Client: What surface does this 91-residue minibinder cover on its target, the MazG putative catalytic core domain-containing NTP pyrophosphohydrolase from Amorphus?

The target sequence is MSVRPPKALAPKSQTTPVEEAINQEIRGEMAGTHGRLLRKLERGLAALAAFDADPARDDPAKRDALVAEAGEALWHIVVQRELMGLRRTKAFLDEYQVPGEVRLRMGMRTGRSGQPSGTRD

The starting binder is NHLSPEERRAMERVREHLEEILREEEPRIGTPHGFVFVNLARVLLKVVRRSEVGKKHLKKVLEQWRENAPERLRGPIEEFARRVEKVLDSQ

This is the structural model for those sequences.
């Protein structure tokens, strides 16, 4: 058993400042990835909306591809948020007004607990 | 700070392994496994390239990721951590 000095006088581990810098770098990189994925989602949703805004457009295969691309973008950002410990997935989807069709495509794609309403809840 | 020559070589092997992971898994980014591997490899690459991270710190990061892993991502995260630690502890 060693006697510990008062906390104000305790020598700091040589790895403590380095460890915090590493953690900050990790948090920064994850936040950057989140931003990139959010922009990917916004672009996918905009592309689908632009397709639907053209009344002359009659191309079901292209529309399905746009829904799938938006669903993949949504899937990626939901997983990224889980990796970062962010919660309230439904509130996030509502904030970005993600269409129900895109939300369903995300769930059908993976079958995983990334479903907007969460697993069994 | 000052990594020993052995530790510096281990970090170089890790860097190379992370780059290999990116090449292998980028085509599979649409799967849970591929997304986790690519994302975590990118994060660690930035850290390894920008800081004097050593074995002890990297292992602590990997342990933290395993401890905080969401249930449905636990498998891929544990596998990723295992692969990186194997390289860290290799010759």
């Amino acid at each position: 058993m060693s006697v510990r000095p008062p906390k104000a006088l305790a020598p700091k581990s040589q790895t403590t400042p380095v460890e915090e810098a590493i953690n900050q770098e990790i948090r920064g990189e994850m936040a950057g990835t989140h931003g990139r994925l959010l922009r990917k989602l916004e672009r996918g949703l905009a592309a689908l909306a632009a397709f639907d805004a053209d009344p002359a457009r009659d191309d079901p295969a292209k529309r399905d591809a746009l829904v799938a691309e938006a669903g993949e973008a949504l899937w990626h950002i939901v997983v990224q948020r889980e990796l970062m410990g962010l919660r309230r997935t439904k509130a996030f989807l509502d904030e970005y007004q993600v269409p129900g069709e895109v939300r369903l495509r995300m769930g059908m794609r993976t079958g995983r607990s990334g479903q907007p309403s969460g697993t069994r809840d | 700070n000052h990594l020993s020559p052995e530790e510096r070589r281990a970090m170089e092997r890790v860097r190379e392994h992370l780059e290999e992971i990116l090449r292998e898994e980028e085509p599979r980014i649409g799967t849970p496994h591929g997304f986790v591997f690519v994302n975590l490899a990118r994060v660690l690459l930035k850290v390894v390239r920008r800081s004097e991270v050593g074995k002890k710190h990297l292992k602590k990061v990997l342990e933290q990721w395993r401890e905080n892993a969401p249930e449905r991502l636990r498998g891929p995260i544990e596998e990723f951590a295992r692969r990186v630690e194997k390289v860290l502890d290799s010759q």

Consultant: It covers a mostly helical surface. One stretch of the target offers hydrophobic V18, I22, I26 and M30 beside acidic E19, E25 and E29. Another presents W75, H76, V79, Q80, E82 and L83. All structures and binding effects here are inferred by computation, not observed.

Client: Call the best design so far the parent sequence. Assume its first substitution is V43I. Is binding predicted to drop?

Consultant: No, it's predicted to rise. In the binder's second helix, V43 rests against target I26. Isoleucine keeps that contact and also reaches target E29 and M30, so its extra carbon probably fills spare room. This mutant becomes the parent sequence.

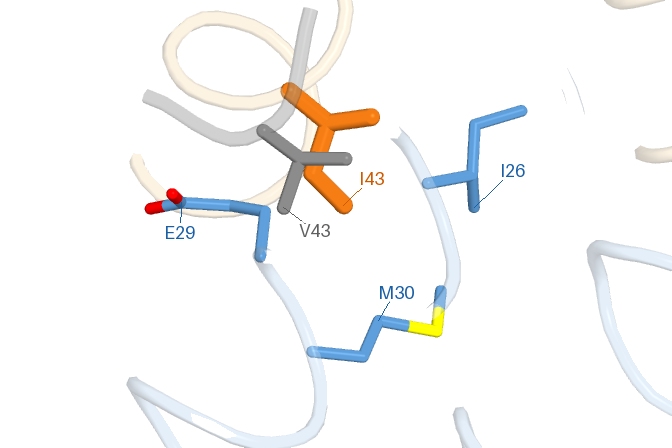
V43I beside target I26, E29 and M30, with the old side chain gray, the new one orange and target residues blue. Each close-up shows one of several predicted models, with close polar atoms joined by dashes; a bond that most other predictions lack is treated as absent in the text.

Client: What is the expected outcome of L40E, K60D, E67L and R72K together?

Consultant: Binding is likely much impaired, and no reliable binding arrangement emerges. Binder K60 and R72 normally form salt bridges with target E19 and E82, while L40 and E67 only graze the target. Aspartate at 60 could repel E19, but no single substitution can be blamed.

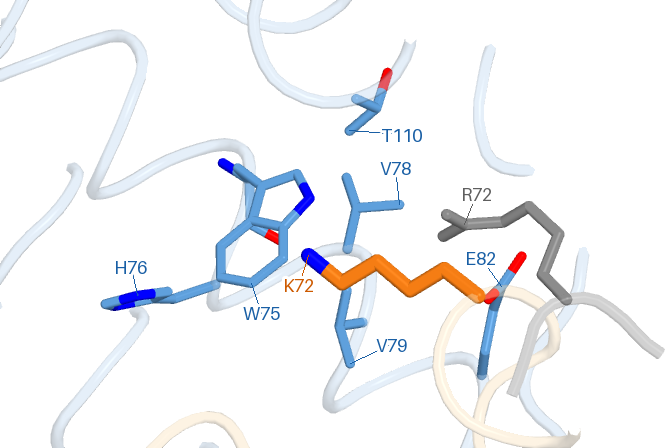
R72K laid onto the earlier pose, near target W75, V79 and E82.

Client: Is the mutant with P32W, F35M, V53I and Q64F an upgrade?

Consultant: No, a large predicted downgrade. The binder shifts, and M35 loses the phenylalanine's contacts with target L37 and Q80. Position 32 trades target W75 for Q115 and P116, I53 stays on target I22, and F64 finds target A8 and L9. The new contacts apparently fail to compensate.

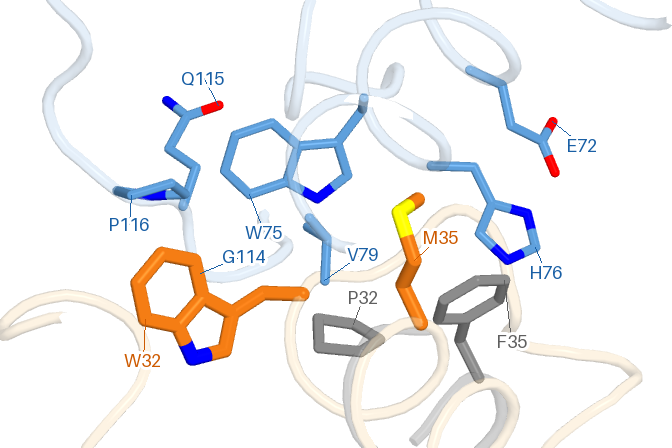
F35M and P32W with target W75, H76, V79, Q115 and P116.

Client: How would you characterise the effect of L40D alone?

Consultant: Very unfavourable: predicted binding suffers badly, with no dependable pose. Binder L40 hardly meets target L9, so lost contacts explain little. An acidic residue here may disturb the second helix or its packing, which would also fit the earlier mutant containing L40E.

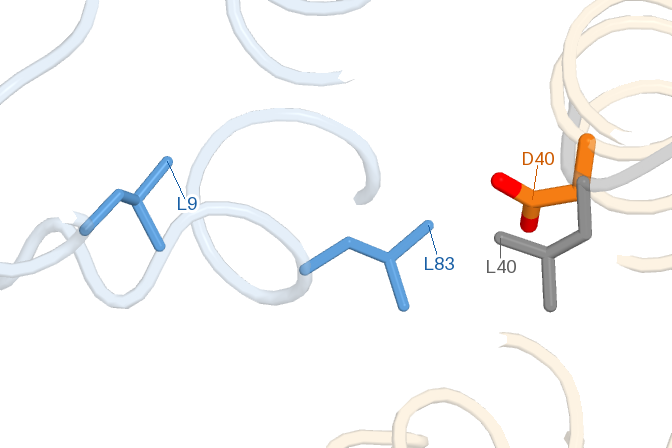
L40D with target L9 and L83.

Client: Suppose E16K, P32V, H57Q and N68R go in. Does predicted binding fall?

Consultant: No, it rises, and all four are carried forward. The contacts don't show why. V32 has less contact with target W75 than proline does, Q57 keeps target I22 but loses V18, and R68 gives up target K7 and A8. Position 16 makes no lasting contact either way.

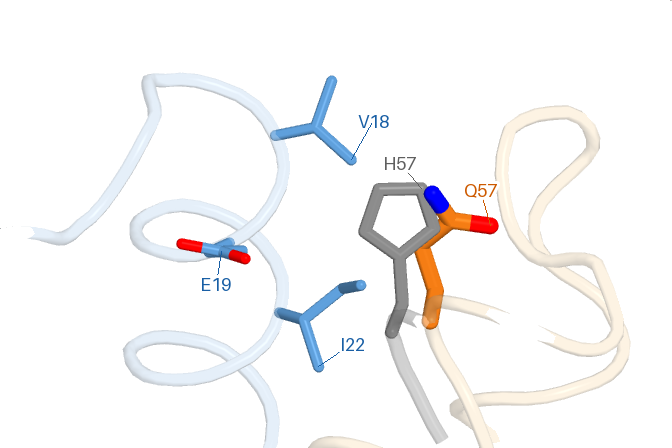
H57Q with target V18, E19 and I22.

Client: How should N39L, I43L, L73R and I77H compare with the parent sequence?

Consultant: Likely far weaker, with no trustworthy pose. Binder N39, L73 and I77 all lie against target L83, and I43 sits on target I26 and M30. Disturbing both hydrophobic patches at once may be too much.

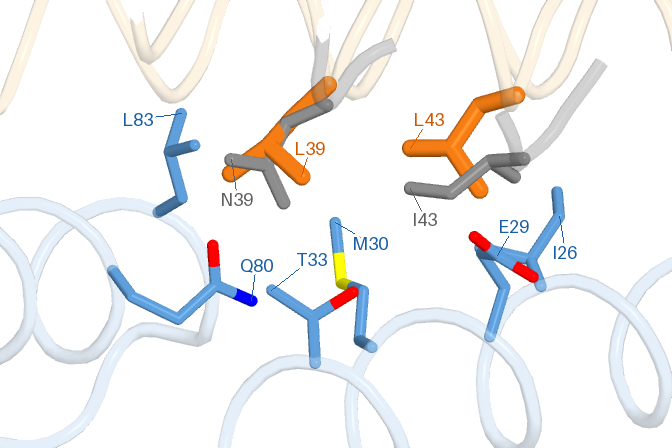
I43L and N39L with target I26, M30, Q80 and L83.

Client: Would G30L, E52R and L73F be an upgrade?

Consultant: No, a predicted downgrade. In the binder's loops, L30 only brushes the target, as glycine does, and R52 loosens the contact with target V18. F73 keeps leucine's partners, target V79, E82 and L83. Binder V47 and W65 lose target I26, though which substitution causes that is unclear.

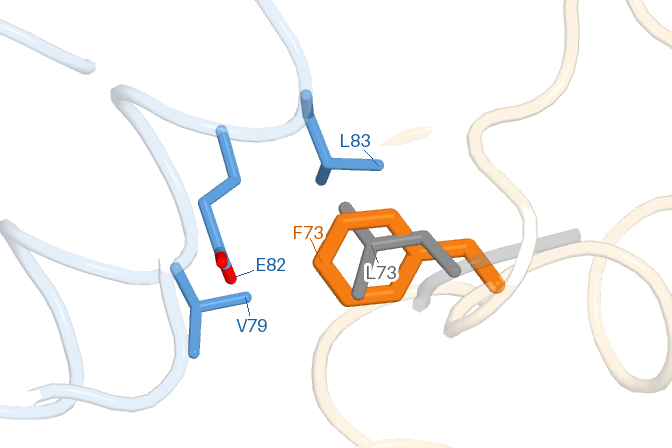
L73F with target V79, E82 and L83.

Client: What is the effect of F35L by itself?

Consultant: Strongly unfavourable: modelled binding suffers and the binder moves. F35, in its second helix, spans target L37, W75, H76, V79 and Q80. Leucine misses L37 and Q80, and binder I29 loses its backbone hydrogen bond to H76. The broad ring probably fills this pocket as a smaller side chain cannot.

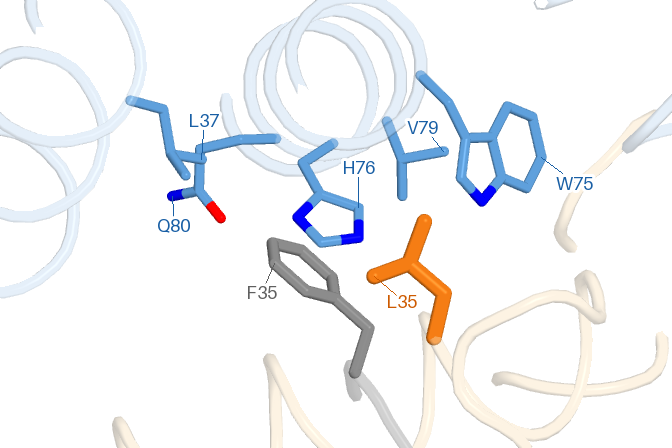
F35L with target L37, W75, H76, V79 and Q80.

Client: If V47I is introduced, is binding predicted to drop?

Consultant: No, it's predicted to stay level, so the parent sequence stands. Both side chains at this second-helix position touch target I22 and I26, and isoleucine adds E25. The extra carbon seems to fit without offering much.

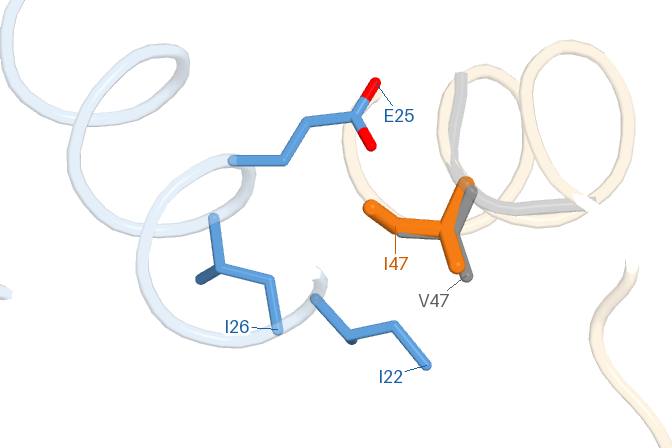
V47I with target I22, E25 and I26.

Client: What do you expect from F35M alone?

Consultant: Binding is likely to be severely impaired. Like leucine, methionine keeps target W75, H76 and V79 but loses L37 and Q80, and the binder shifts. Hydrophobicity alone seems insufficient without the ring's size and flat shape.

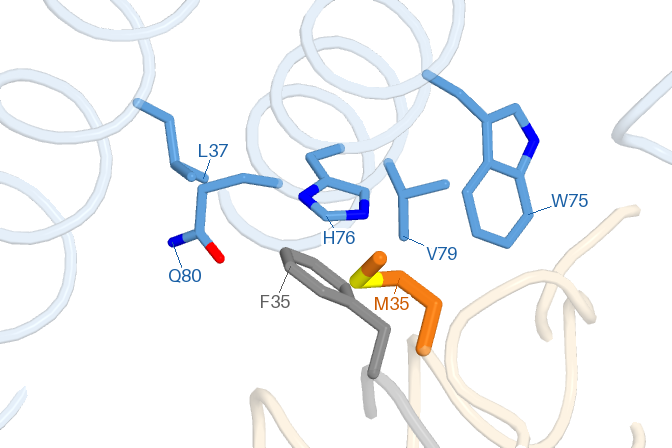
F35M with target L37, W75, H76, V79 and Q80.

Client: Is N39F an upgrade?

Consultant: No, the predictions make it a downgrade. Binder N39 touches target L83, and phenylalanine adds M30, T33 and Q80. However, binder V47 and W65 lose target I26, and binder L73 loses target E82. The rigid ring may gain local contact at the expense of the wider fit.

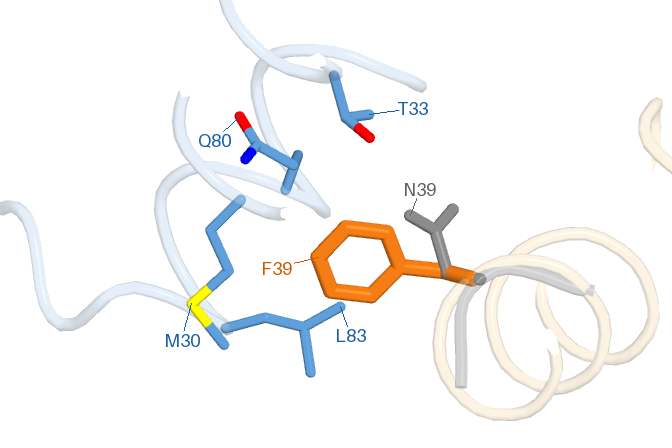
N39F with target M30, T33, Q80 and L83.

Client: Characterise the mutant combining K46Y, K60H and V61Y.

Consultant: Very unfavourable: computed binding suffers greatly. The salt bridges from binder K46 to target E29 and from binder K60 to target E19 both disappear. Y61 keeps target I26, adds I22 and hydrogen-bonds to N23, but the pose changes. Lost charge pairing and added bulk could each contribute.

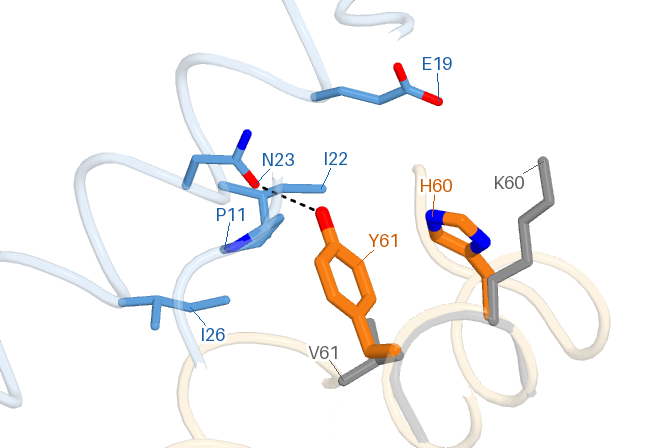
V61Y and K60H near target E19, I22, N23 and I26, with the old binder laid onto the new pose.

Client: Assume V32R, V61I and Q64R. Is binding predicted to weaken?

Consultant: Yes, it's predicted to drop, for reasons the contacts leave unclear. Binder R32 only skims target W75 and D121, and R64 stays marginal at target N23. I61, in the third helix, even adds target I22 to its contact with I26.

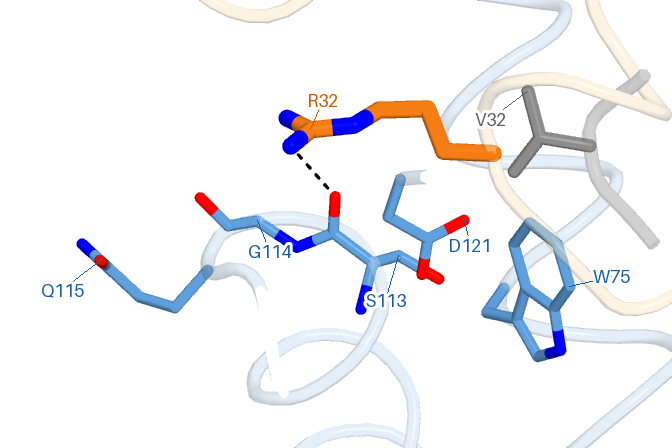
V32R with target W75, Q115 and D121.

Client: What is the outlook for F35R, K46L, Q64R and R72A?

Consultant: Likely much worse than the parent sequence. Binder R35 misses target L37 and Q80 and brings charge to a largely hydrophobic pocket. L46 and A72 cannot form the salt bridges to target E29 and E82, while R64 still only grazes target N23. Any of these losses could matter.

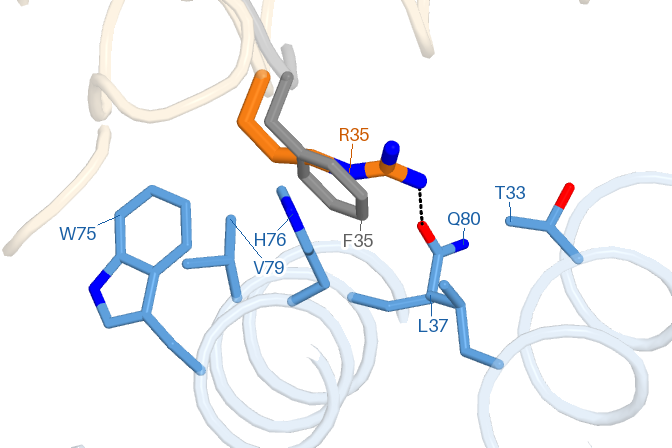
F35R with target L37, W75, H76, V79 and Q80.

Client: Are I29P, V38A and N39R together an upgrade?

Consultant: Yes, a predicted upgrade, giving a new parent sequence. In the binder's loop, P29 keeps the backbone hydrogen bond to target H76 and now also nestles against it, while neighbouring R28 gains a salt bridge to target E72. Binder R39 retains target L83 and hydrogen-bonds to T33, despite the like charge of target R36 nearby. Position 38 has no steady contact before or after. Proline may steady the loop, but the credit belongs to the set.

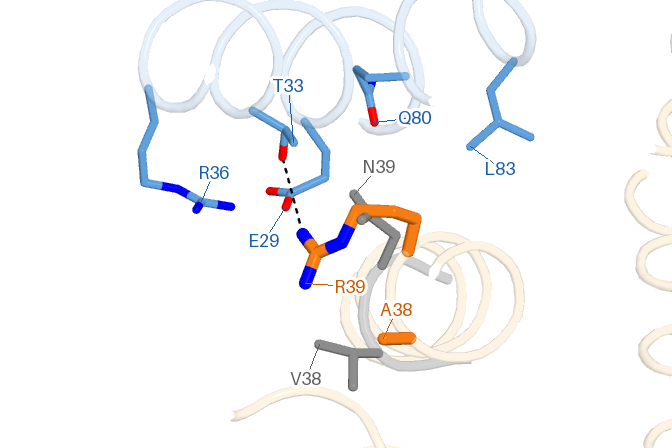
N39R and V38A with target T33, R36, Q80 and L83.

Client: What effect do N1G, F35L and L73F have?

Consultant: Unfavourable: predicted binding suffers. Binder position 1 stays clear of the target, and F73 keeps leucine's contacts. L35 again loses target L37 and Q80, the binder shifts, and its P29 loses the hydrogen bond to target H76. F35L is the likeliest cause, given its effect alone.

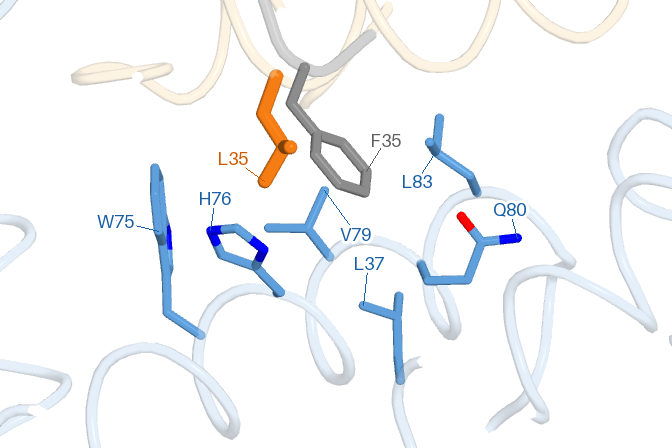
F35L with target L37, W75, H76, V79, Q80 and L83.

Client: With E52H, Q64T and L73D, is binding expected to drop?

Consultant: No, it's expected to hold level, and the parent sequence is kept. Binder H52 loosens from target V18, and T64 loses a marginal touch on target N23. D73, in the fourth helix, loses target V79 and sits near the like-charged E82, but keeps L83 and forms a salt bridge with R112. Those effects may cancel.

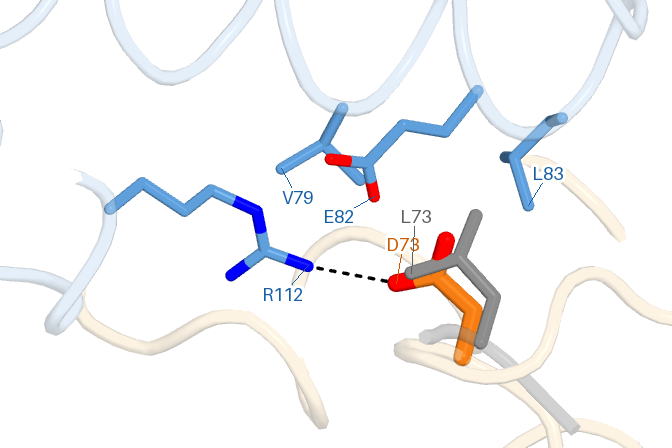
L73D with target V79, E82, L83 and R112.

Client: What is the expected result of T31Y?

Consultant: Binding is likely heavily impaired. Binder T31 only brushes target W75, whereas tyrosine presses against it. The binder shifts, its P29 loses both contacts with target H76, and its R28 no longer rests on target E72. The large ring probably pushes this loop out of place.

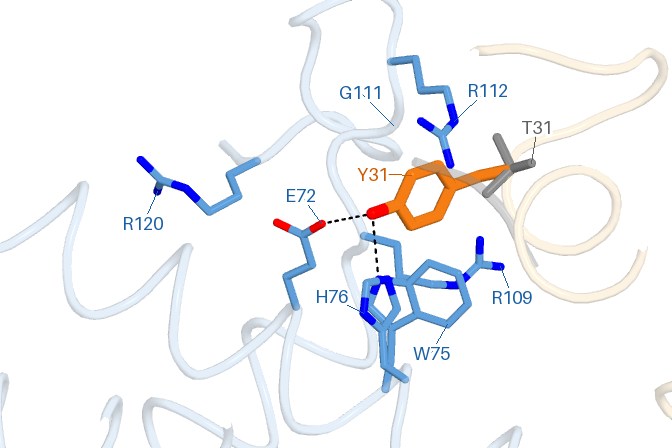
T31Y with target E72, W75, H76 and R109.

Client: Which design is best overall?

Consultant: The one carrying E16K, I29P, P32V, V38A, N39R, V43I, H57Q and N68R. It is predicted to bind far better than the starting design, with a confidently modelled interface.

Its sequence is NHLSPEERRAMERVRKHLEEILREEEPRPGTVHGFVFARLARILLKVVRRSEVGKKQLKKVLEQWRERAPERLRGPIEEFARRVEKVLDSQ

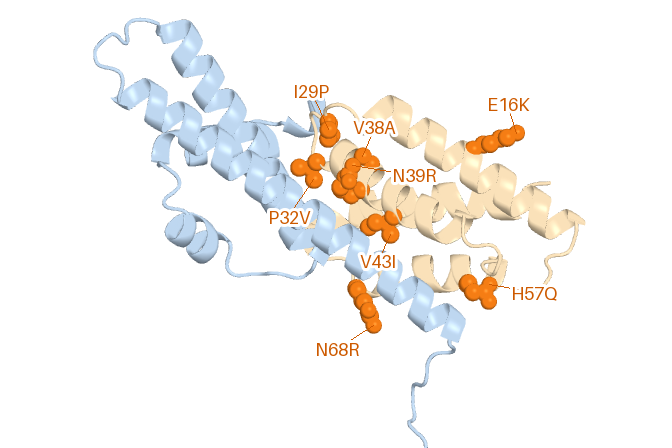
The final complex, with the target pale blue, the binder pale orange and side chains that differ from the start as orange spheres.

Client: So what does this target want from a binder?

Consultant: The predictions favor phenylalanine at binder position 35, filling the pocket of target L37, W75, H76, V79 and Q80. They also favor isoleucine at 43 against target I26 and M30, with compact hydrophobic residues at 47, 53 and 61 covering target I22 and I26.

The best design has binder P29 and G30 making backbone hydrogen bonds to target H76 and R109, and binder R39 hydrogen-bonding to target T33. Its R28, K46, R50, K60 and R72 pair with target E72, E29, E25, E19 and E82, respectively. Positive charge looks suitable there, though no mutant tests those pairs singly. Binder L73 covers target V79 and L83 but appears replaceable in some combinations.

The predictions argue against leucine or methionine at binder position 35, an acid at 40, tyrosine at 31 and phenylalanine at 39. The last two show that extra local contact can accompany a poorer overall fit.